Scientist: The target is a cupin domain-containing protein from Burkholderiales, possibly just one domain of it. Its sequence is: MKFTKAITNTLGMLLFVSASFTFAQSTGLARALVTQGDVSIPNREAIIDNVKVIPAGTSGWHTHPGEESTYVSDGNLVLLVAGQPERKLAAGEGFVISAGVVHNIRNEGSKSVNLISVYVVEKGKPLASPAPAPKN

The starting design is an 87-residue helical minibinder: SLIEVIEEIIDDFLEYLDENPGATALEKARAAVLIVHAIIVENGLDYLIDDLDDFYKDFLKFAKKNPSKKEVAKFLRKYLRRMIILR

The predicted pose of the binder on its target:
Amino acid sequence: MKFTKAITNTLGMLLFVSASFTFAQSTGLARALVTQGDVSIPNREAIIDNVKVIPAGTSGWHTHPGEESTYVSDGNLVLLVAGQPERKLAAGEGFVISAGVVHNIRNEGSKSVNLISVYVVEKGKPLASPAPAPKN
Amino acid sequence: SLIEVIEEIIDDFLEYLDENPGATALEKARAAVLIVHAIIVENGLDYLIDDLDDFYKDFLKFAKKNPSKKEVAKFLRKYLRRMIILR
């Protein structure tokens, strides 16, 4: 079985490469829901996830239908945001991603990265939507 | 079976090696840990994710010795039996 099989199974949408973009899929992530609940903004909900990113793990390029606020609780994360230079974040640091902004995270280290990710997103939409890698 | 899980991991990684003959030790270790992760999750063995940091580090050290495919299969079978079956 090829390494590509794992990528194909994760997304199942690799057949969408007809858009001439290589879609990187989430690999090496484990998500656990911490809590979910209503907020005062109509048709929005808050979601808190624990996220573990093992060595070589990545979220792939994606967007959310709302804001993401993420805290790095352990390890060292590489953050990639469309149109911005790469950022390296250590435990105790965090970032905010605006709705619709294409971004990616990677673990380039030798130990797992742990994140607390807080989303305030539209109800009824996928929490994450794959996006093409940015050109820059 | 758990033996089949181990053999699937080995088969997939040996295929990776065939497809990537110029891979560095670091690239091999990254591929290996992602293959193990995908297959253990696929088989409902998610409790093993906490062992993957040690697997990655140990495999990287092994891969830096430039082992043959036969040596790789032997290493993985021994390591994964201990990690998955003989806990």

Where does it sit?

Colleague: Mainly against three stretches of the target, made largely of loops: Thr27 to Ala30, Lys52 to Gly57, and Asn107 to Ser112. Lys2 and Phe3 lie alongside. All structures and effects on binding here are computed, not measured, and reflect how a prediction model judges the interface.

Scientist: The first candidate is R30M+I49M. In the binder's second helix, Arg30 rests on the target's Ala56, while Ile49, in the third, only grazes the target's Ala30, Lys52 and Ile54. What happens?

Colleague: The pair is expected to hurt badly, leaving no reliable placement for the binder. Methionine lacks both arginine's charge and isoleucine's branching, and either loss could be responsible.

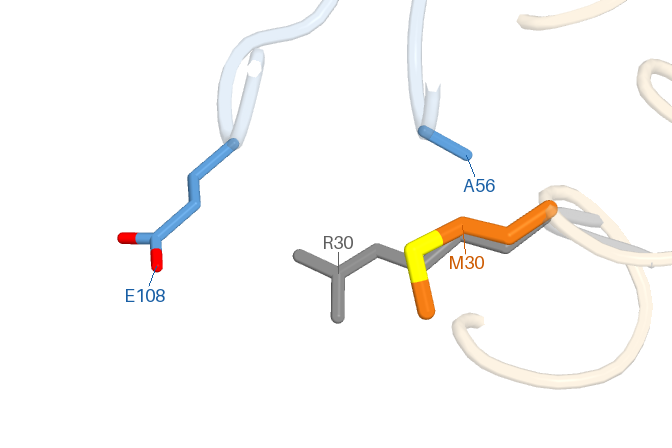
R30M overlaid on the earlier pose near target Ala56 and Glu108, with the old side chain gray, the new one orange and target residues blue. In every panel, a dashed line is a polar contact in that particular model; the text follows the consensus of the predictions, so the two can differ.

Scientist: What about L34Q? The binder's Leu34, in the second helix, lies against the target's Phe3, Thr27 and Ala56.

Colleague: That ranks far worse, and the model cannot settle on a binding arrangement. A polar amide probably substitutes poorly for leucine against these nonpolar groups.

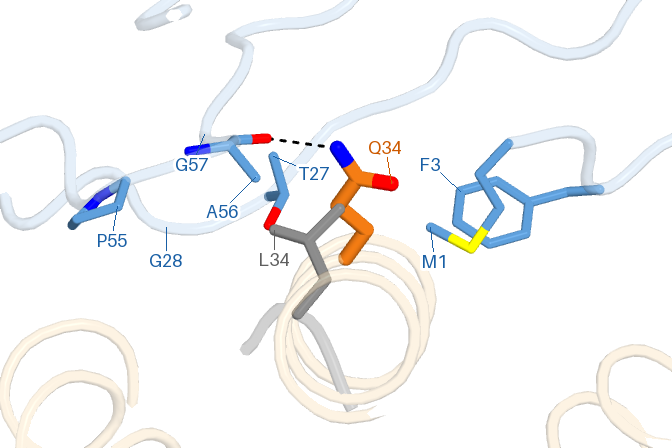
L34Q with target residues including Phe3, Thr27 and Ala56.

Scientist: Next is D12W+Y56Q. Asp12, in the binder's first helix, brushes the target's Met1. Tyr56, in the third, leans on the target's Pro55 and Ser110.

Colleague: Together they are predicted to be very damaging, with no dependable pose. Aromatic rings often stack well on proline, so losing tyrosine may matter, but the bulky new tryptophan could also be to blame.

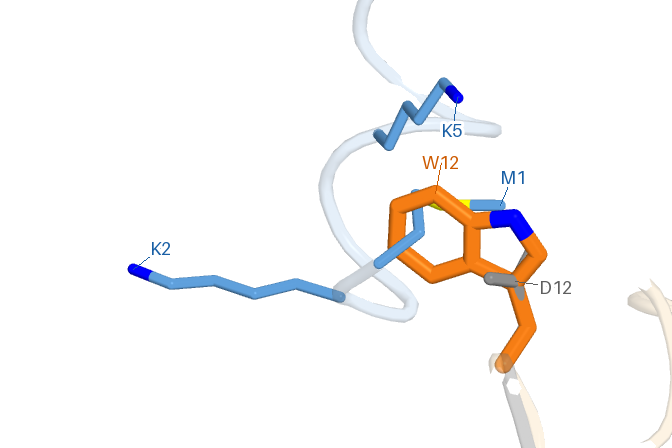
D12W overlaid on the earlier pose beside target Met1, Lys2 and Lys5.

Scientist: And E15K? Glu15, in the binder's first helix, touches the target's Met1 and Lys2 and hydrogen-bonds to the Lys2 backbone.

Colleague: The charge reversal is predicted to be tolerated, ranking about the same, so the starting design remains the running best. Lys15 makes no lasting contact, and the binder's Lys57 loses touch with target Ser110. The Glu15 contacts seem dispensable.

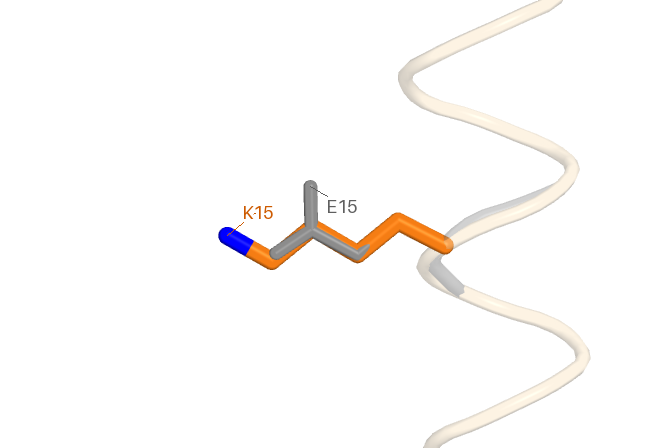
E15K with the old binder overlaid on the new pose and no target residue close enough to draw.

Scientist: How does K57R+K70E fare? Lys57, in the binder's third helix, meets the target's Ser110. Lys70, in the fourth, has no steady partner on the target.

Colleague: This candidate ranks better and becomes the running best, so both edits carry forward. Arg57 keeps the Ser110 contact and adds a hydrogen bond to its backbone, a job that suits arginine's many donors. Glu70 makes no steady contact. The new bond is a plausible cause, though neither edit is tested alone.

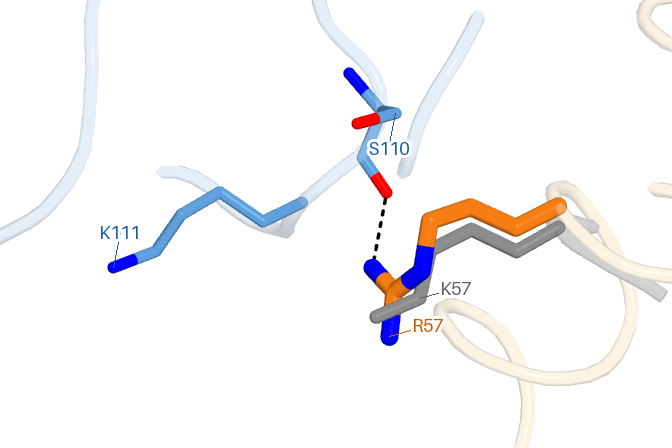
K57R beside target Ser110 and Lys111.

Scientist: In that design, the binder's Leu34 contacts target Thr27 and Ala56. What does L34V do?

Colleague: It is expected to hurt greatly, and no trustworthy pose emerges. Valine is nonpolar too, so that property alone seems insufficient. It may be too short, and its branching near the backbone suits a helix less well.

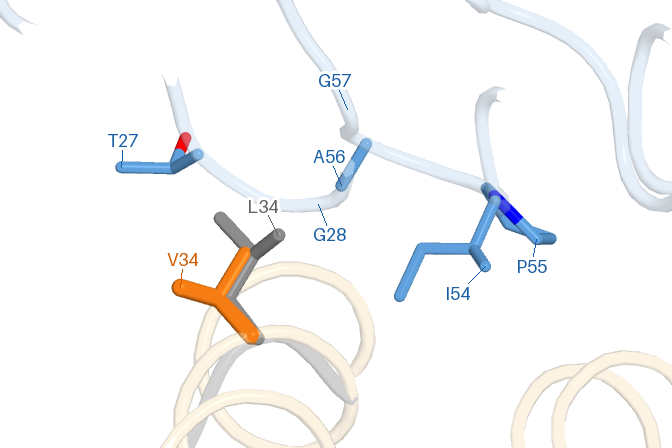
L34V overlaid on the earlier pose among target residues including Thr27 and Ala56.

Scientist: What about S1N, at the binder's amino terminus, where serine has no regular contact with the target?

Colleague: The ranking is essentially unchanged, and the edit is not kept. Asn1 also lacks a steady partner. A salt bridge appears between binder Asp12 and target Lys2, without evident benefit.

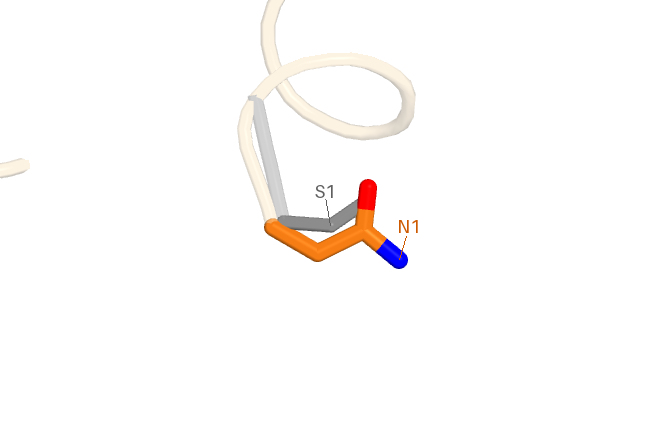
S1N with the old binder overlaid on the new pose and no target residue within drawing range.

Scientist: Then I85F. Ile85, in the binder's fourth helix, makes no consistent contact with the target.

Colleague: Phenylalanine is predicted to be tolerated but offers no clear gain, so the running best stands. The ring finds no lasting partner either, which probably explains the indifference.

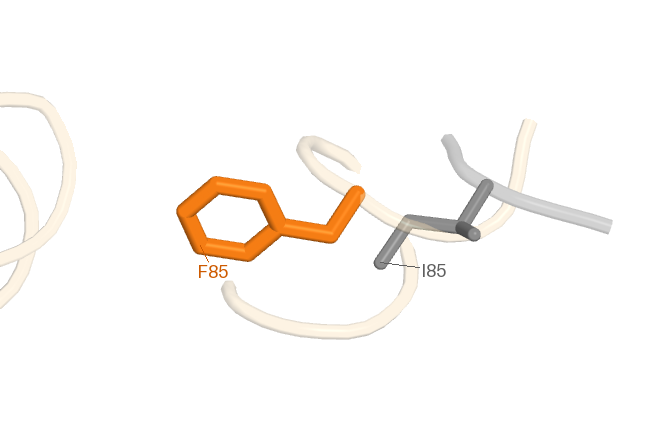
I85F, with no target residue near enough to show.

Scientist: R30Y+R57M replaces two binder arginines. Arg30 touches target Ala56, and Arg57 hydrogen-bonds to the backbone of target Ser110.

Colleague: That combination ranks much worse, with the binder's position left uncertain. Methionine's side chain cannot donate that hydrogen bond, and tyrosine puts a rigid ring in place of a flexible, charged chain. Their effects cannot be separated here.

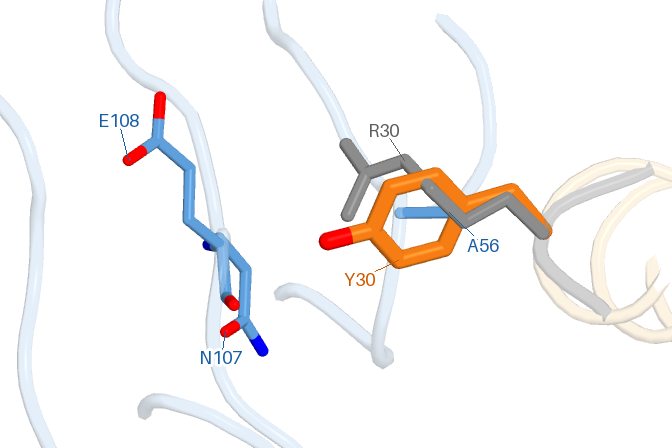
R30Y overlaid on the earlier pose near target Ala56, Asn107 and Glu108.

Scientist: Suppose L34D puts a charge where the binder's leucine meets target Thr27 and Ala56?

Colleague: It ranks worse, and the binder shifts. Asp34 touches Thr27 and hydrogen-bonds to it and to the target's Gly28 backbone. The binder's Arg30 gains target Gly28 and Ile54, and its Val33 also reaches Ile54. However, binder His37 loses both those residues, and binder Ile49 leaves target Lys52. The new bonds apparently fail to repay the lost packing.

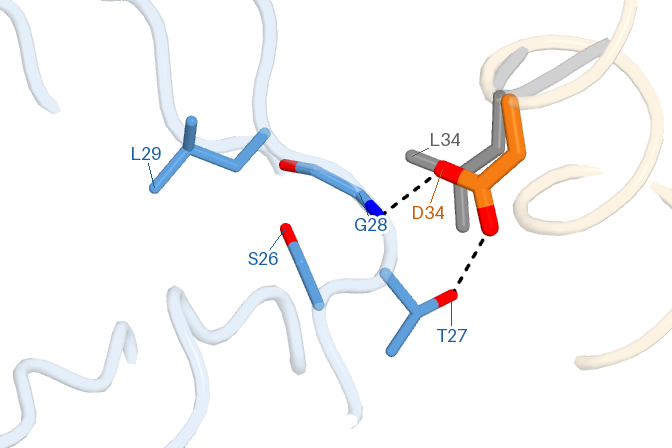
L34D with the old binder overlaid on the new pose, near target Ser26, Thr27, Gly28 and Leu29.

Scientist: And D53L? Asp53, in the binder's third helix, sits against target Lys111 and Ser112, hydrogen-bonding to both the side chain and backbone of Ser112.

Colleague: Leucine is predicted to be severely damaging, and no convincing complex forms. Its side chain is similarly branched but cannot accept hydrogen bonds, suggesting that the polar grip on Ser112 matters.

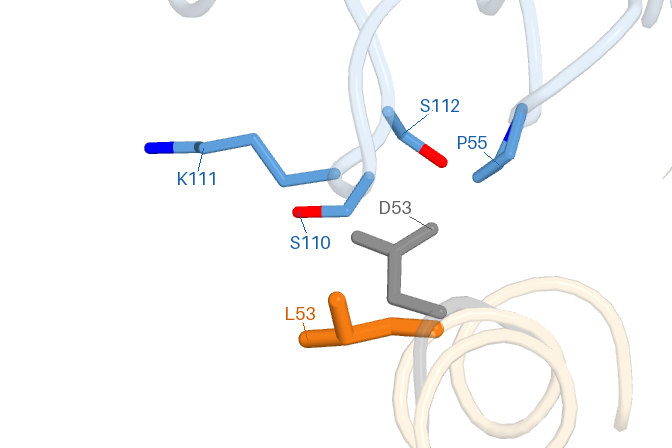
D53L overlaid on the earlier pose beside target Pro55, Ser110, Lys111 and Ser112.

Scientist: What of L34D+Y56K? These replace the binder's leucine on target Thr27 and Ala56, and its tyrosine on target Pro55 and Ser110.

Colleague: They rank far below the running best, with no reliable pose. L34D alone retains one, so losing the tyrosine or adding lysine likely deepens the damage.

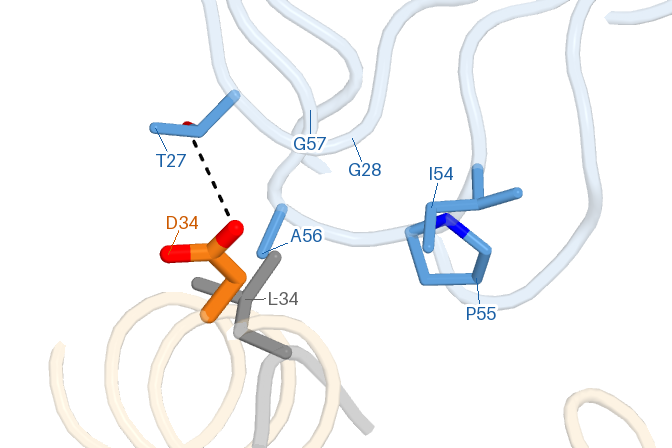
L34D, from the paired edit, with target residues including Thr27, Gly28 and Ala56.

Scientist: Y56V changes only the binder's tyrosine against target Pro55 and Ser110. What is the prediction?

Colleague: It is expected to hurt substantially, leaving the docking unresolved. This isolates position 56: a small nonpolar side chain seems unable to replace the broad ring. That fits the paired results with glutamine and lysine, which are not aromatic either.

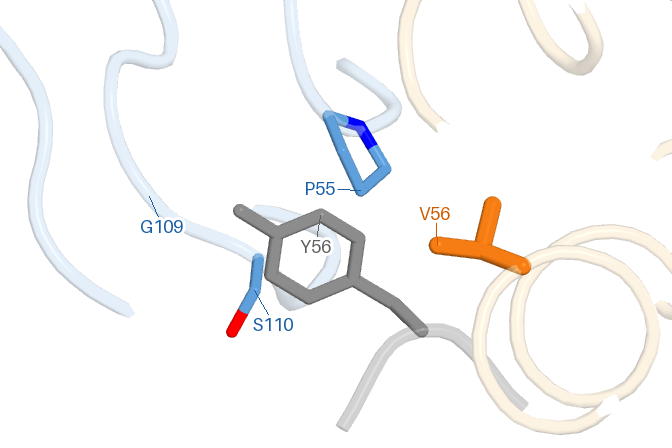
Y56V near target Pro55, Gly109 and Ser110.

Scientist: And R30N alone, where the binder's arginine rests on target Ala56?

Colleague: Much worse in the ranking, again without a credible pose. One contact with alanine hardly explains so large an effect. Arginine's length and charge may both count, perhaps because the target's Glu108 is nearby. Methionine and tyrosine also lack that charge.

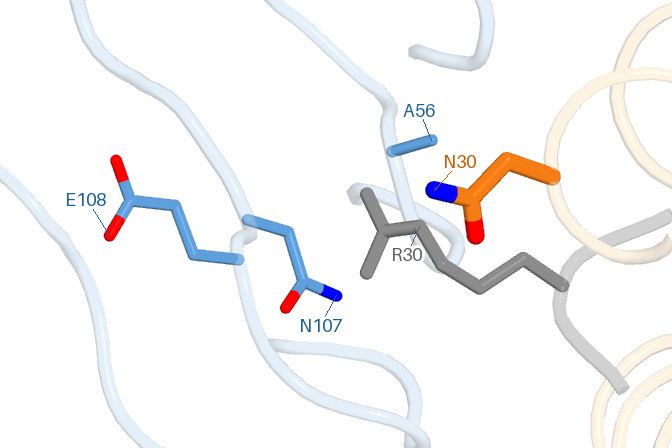
R30N near target Ala56, Asn107 and Glu108.

Scientist: L34Y puts a larger side chain in place of the binder's leucine on target Thr27 and Ala56. How does that go?

Colleague: It is predicted to be highly damaging, with no well-defined placement. Tyrosine may crowd the site. Since glutamine, valine and aspartate also rank worse, this spot seems to need both leucine's shape and its nonpolar character.

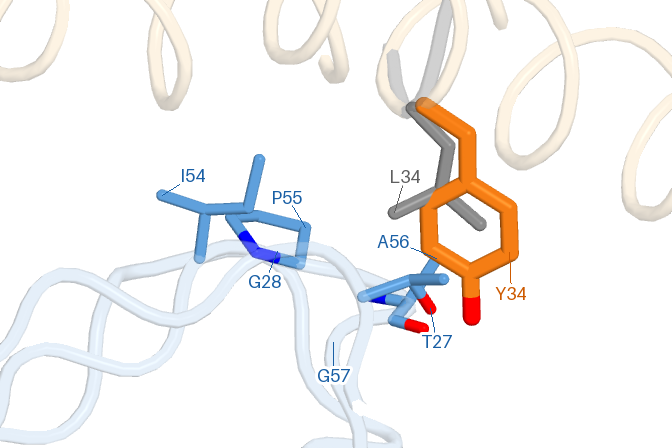
L34Y overlaid on the earlier pose among target residues including Thr27, Gly28 and Ala56.

Scientist: What about H37F? His37, in the binder's second helix, lies against the target's Gly28 and Ile54.

Colleague: That is expected to help, and it becomes the running best. Phe37 keeps both contacts and extends to the target's Leu29 and Ala30. A slightly larger, less polar ring probably covers this nonpolar patch more fully.

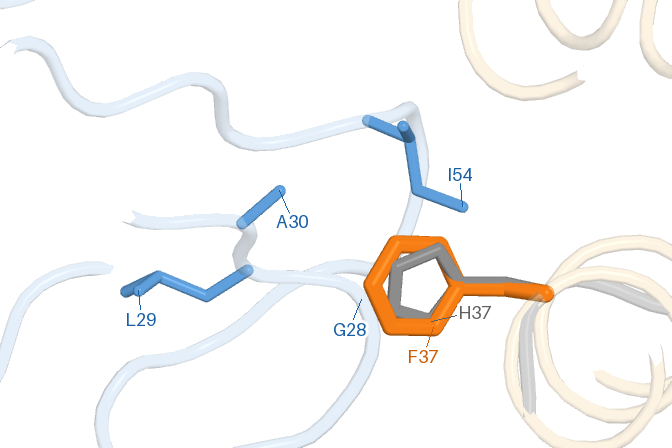
H37F with the old binder overlaid on the new pose, beside target Gly28, Leu29, Ala30 and Ile54.

Scientist: Which design is best overall?

Colleague: The one carrying H37F+K57R+K70E. It ranks far better than the start and has a confidently predicted interface. Its sequence is: SLIEVIEEIIDDFLEYLDENPGATALEKARAAVLIVFAIIVENGLDYLIDDLDDFYRDFLKFAKKNPSKEEVAKFLRKYLRRMIILR

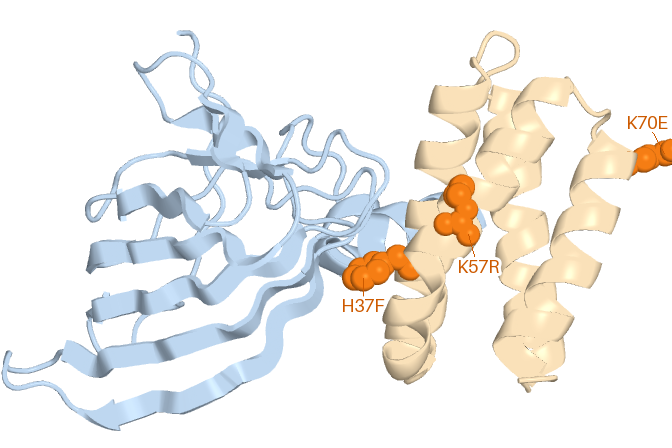
The final complex, with the target pale blue, the binder pale orange and side chains that differ from the start as orange spheres.

Scientist: So what does this target want from a binder?

Colleague: The predictions favor an interface carried by the binder's second and third helices. On the second, they favor Arg30 against target Ala56, Leu34 fitted to Thr27 and Ala56, and a nonpolar ring, Phe37, across Gly28, Leu29, Ala30 and Ile54.

On the third, they favor Asp53 accepting hydrogen bonds from target Ser112 and the aromatic Tyr56 over Pro55 and Ser110. Binder Asp50 forms a salt bridge with target Lys52, and binder Leu52 touches Ile54, though neither is varied. Arg57 is worth keeping, but it arrives together with Glu70, and its bond to Ser110 is not among the final design's main contacts.

The edits at binder positions 1, 15 and 85 make little predicted difference. The ones to avoid are those that shorten or neutralize Arg30, change the size or polarity of Leu34, make Asp53 nonpolar, or remove the ring of Tyr56.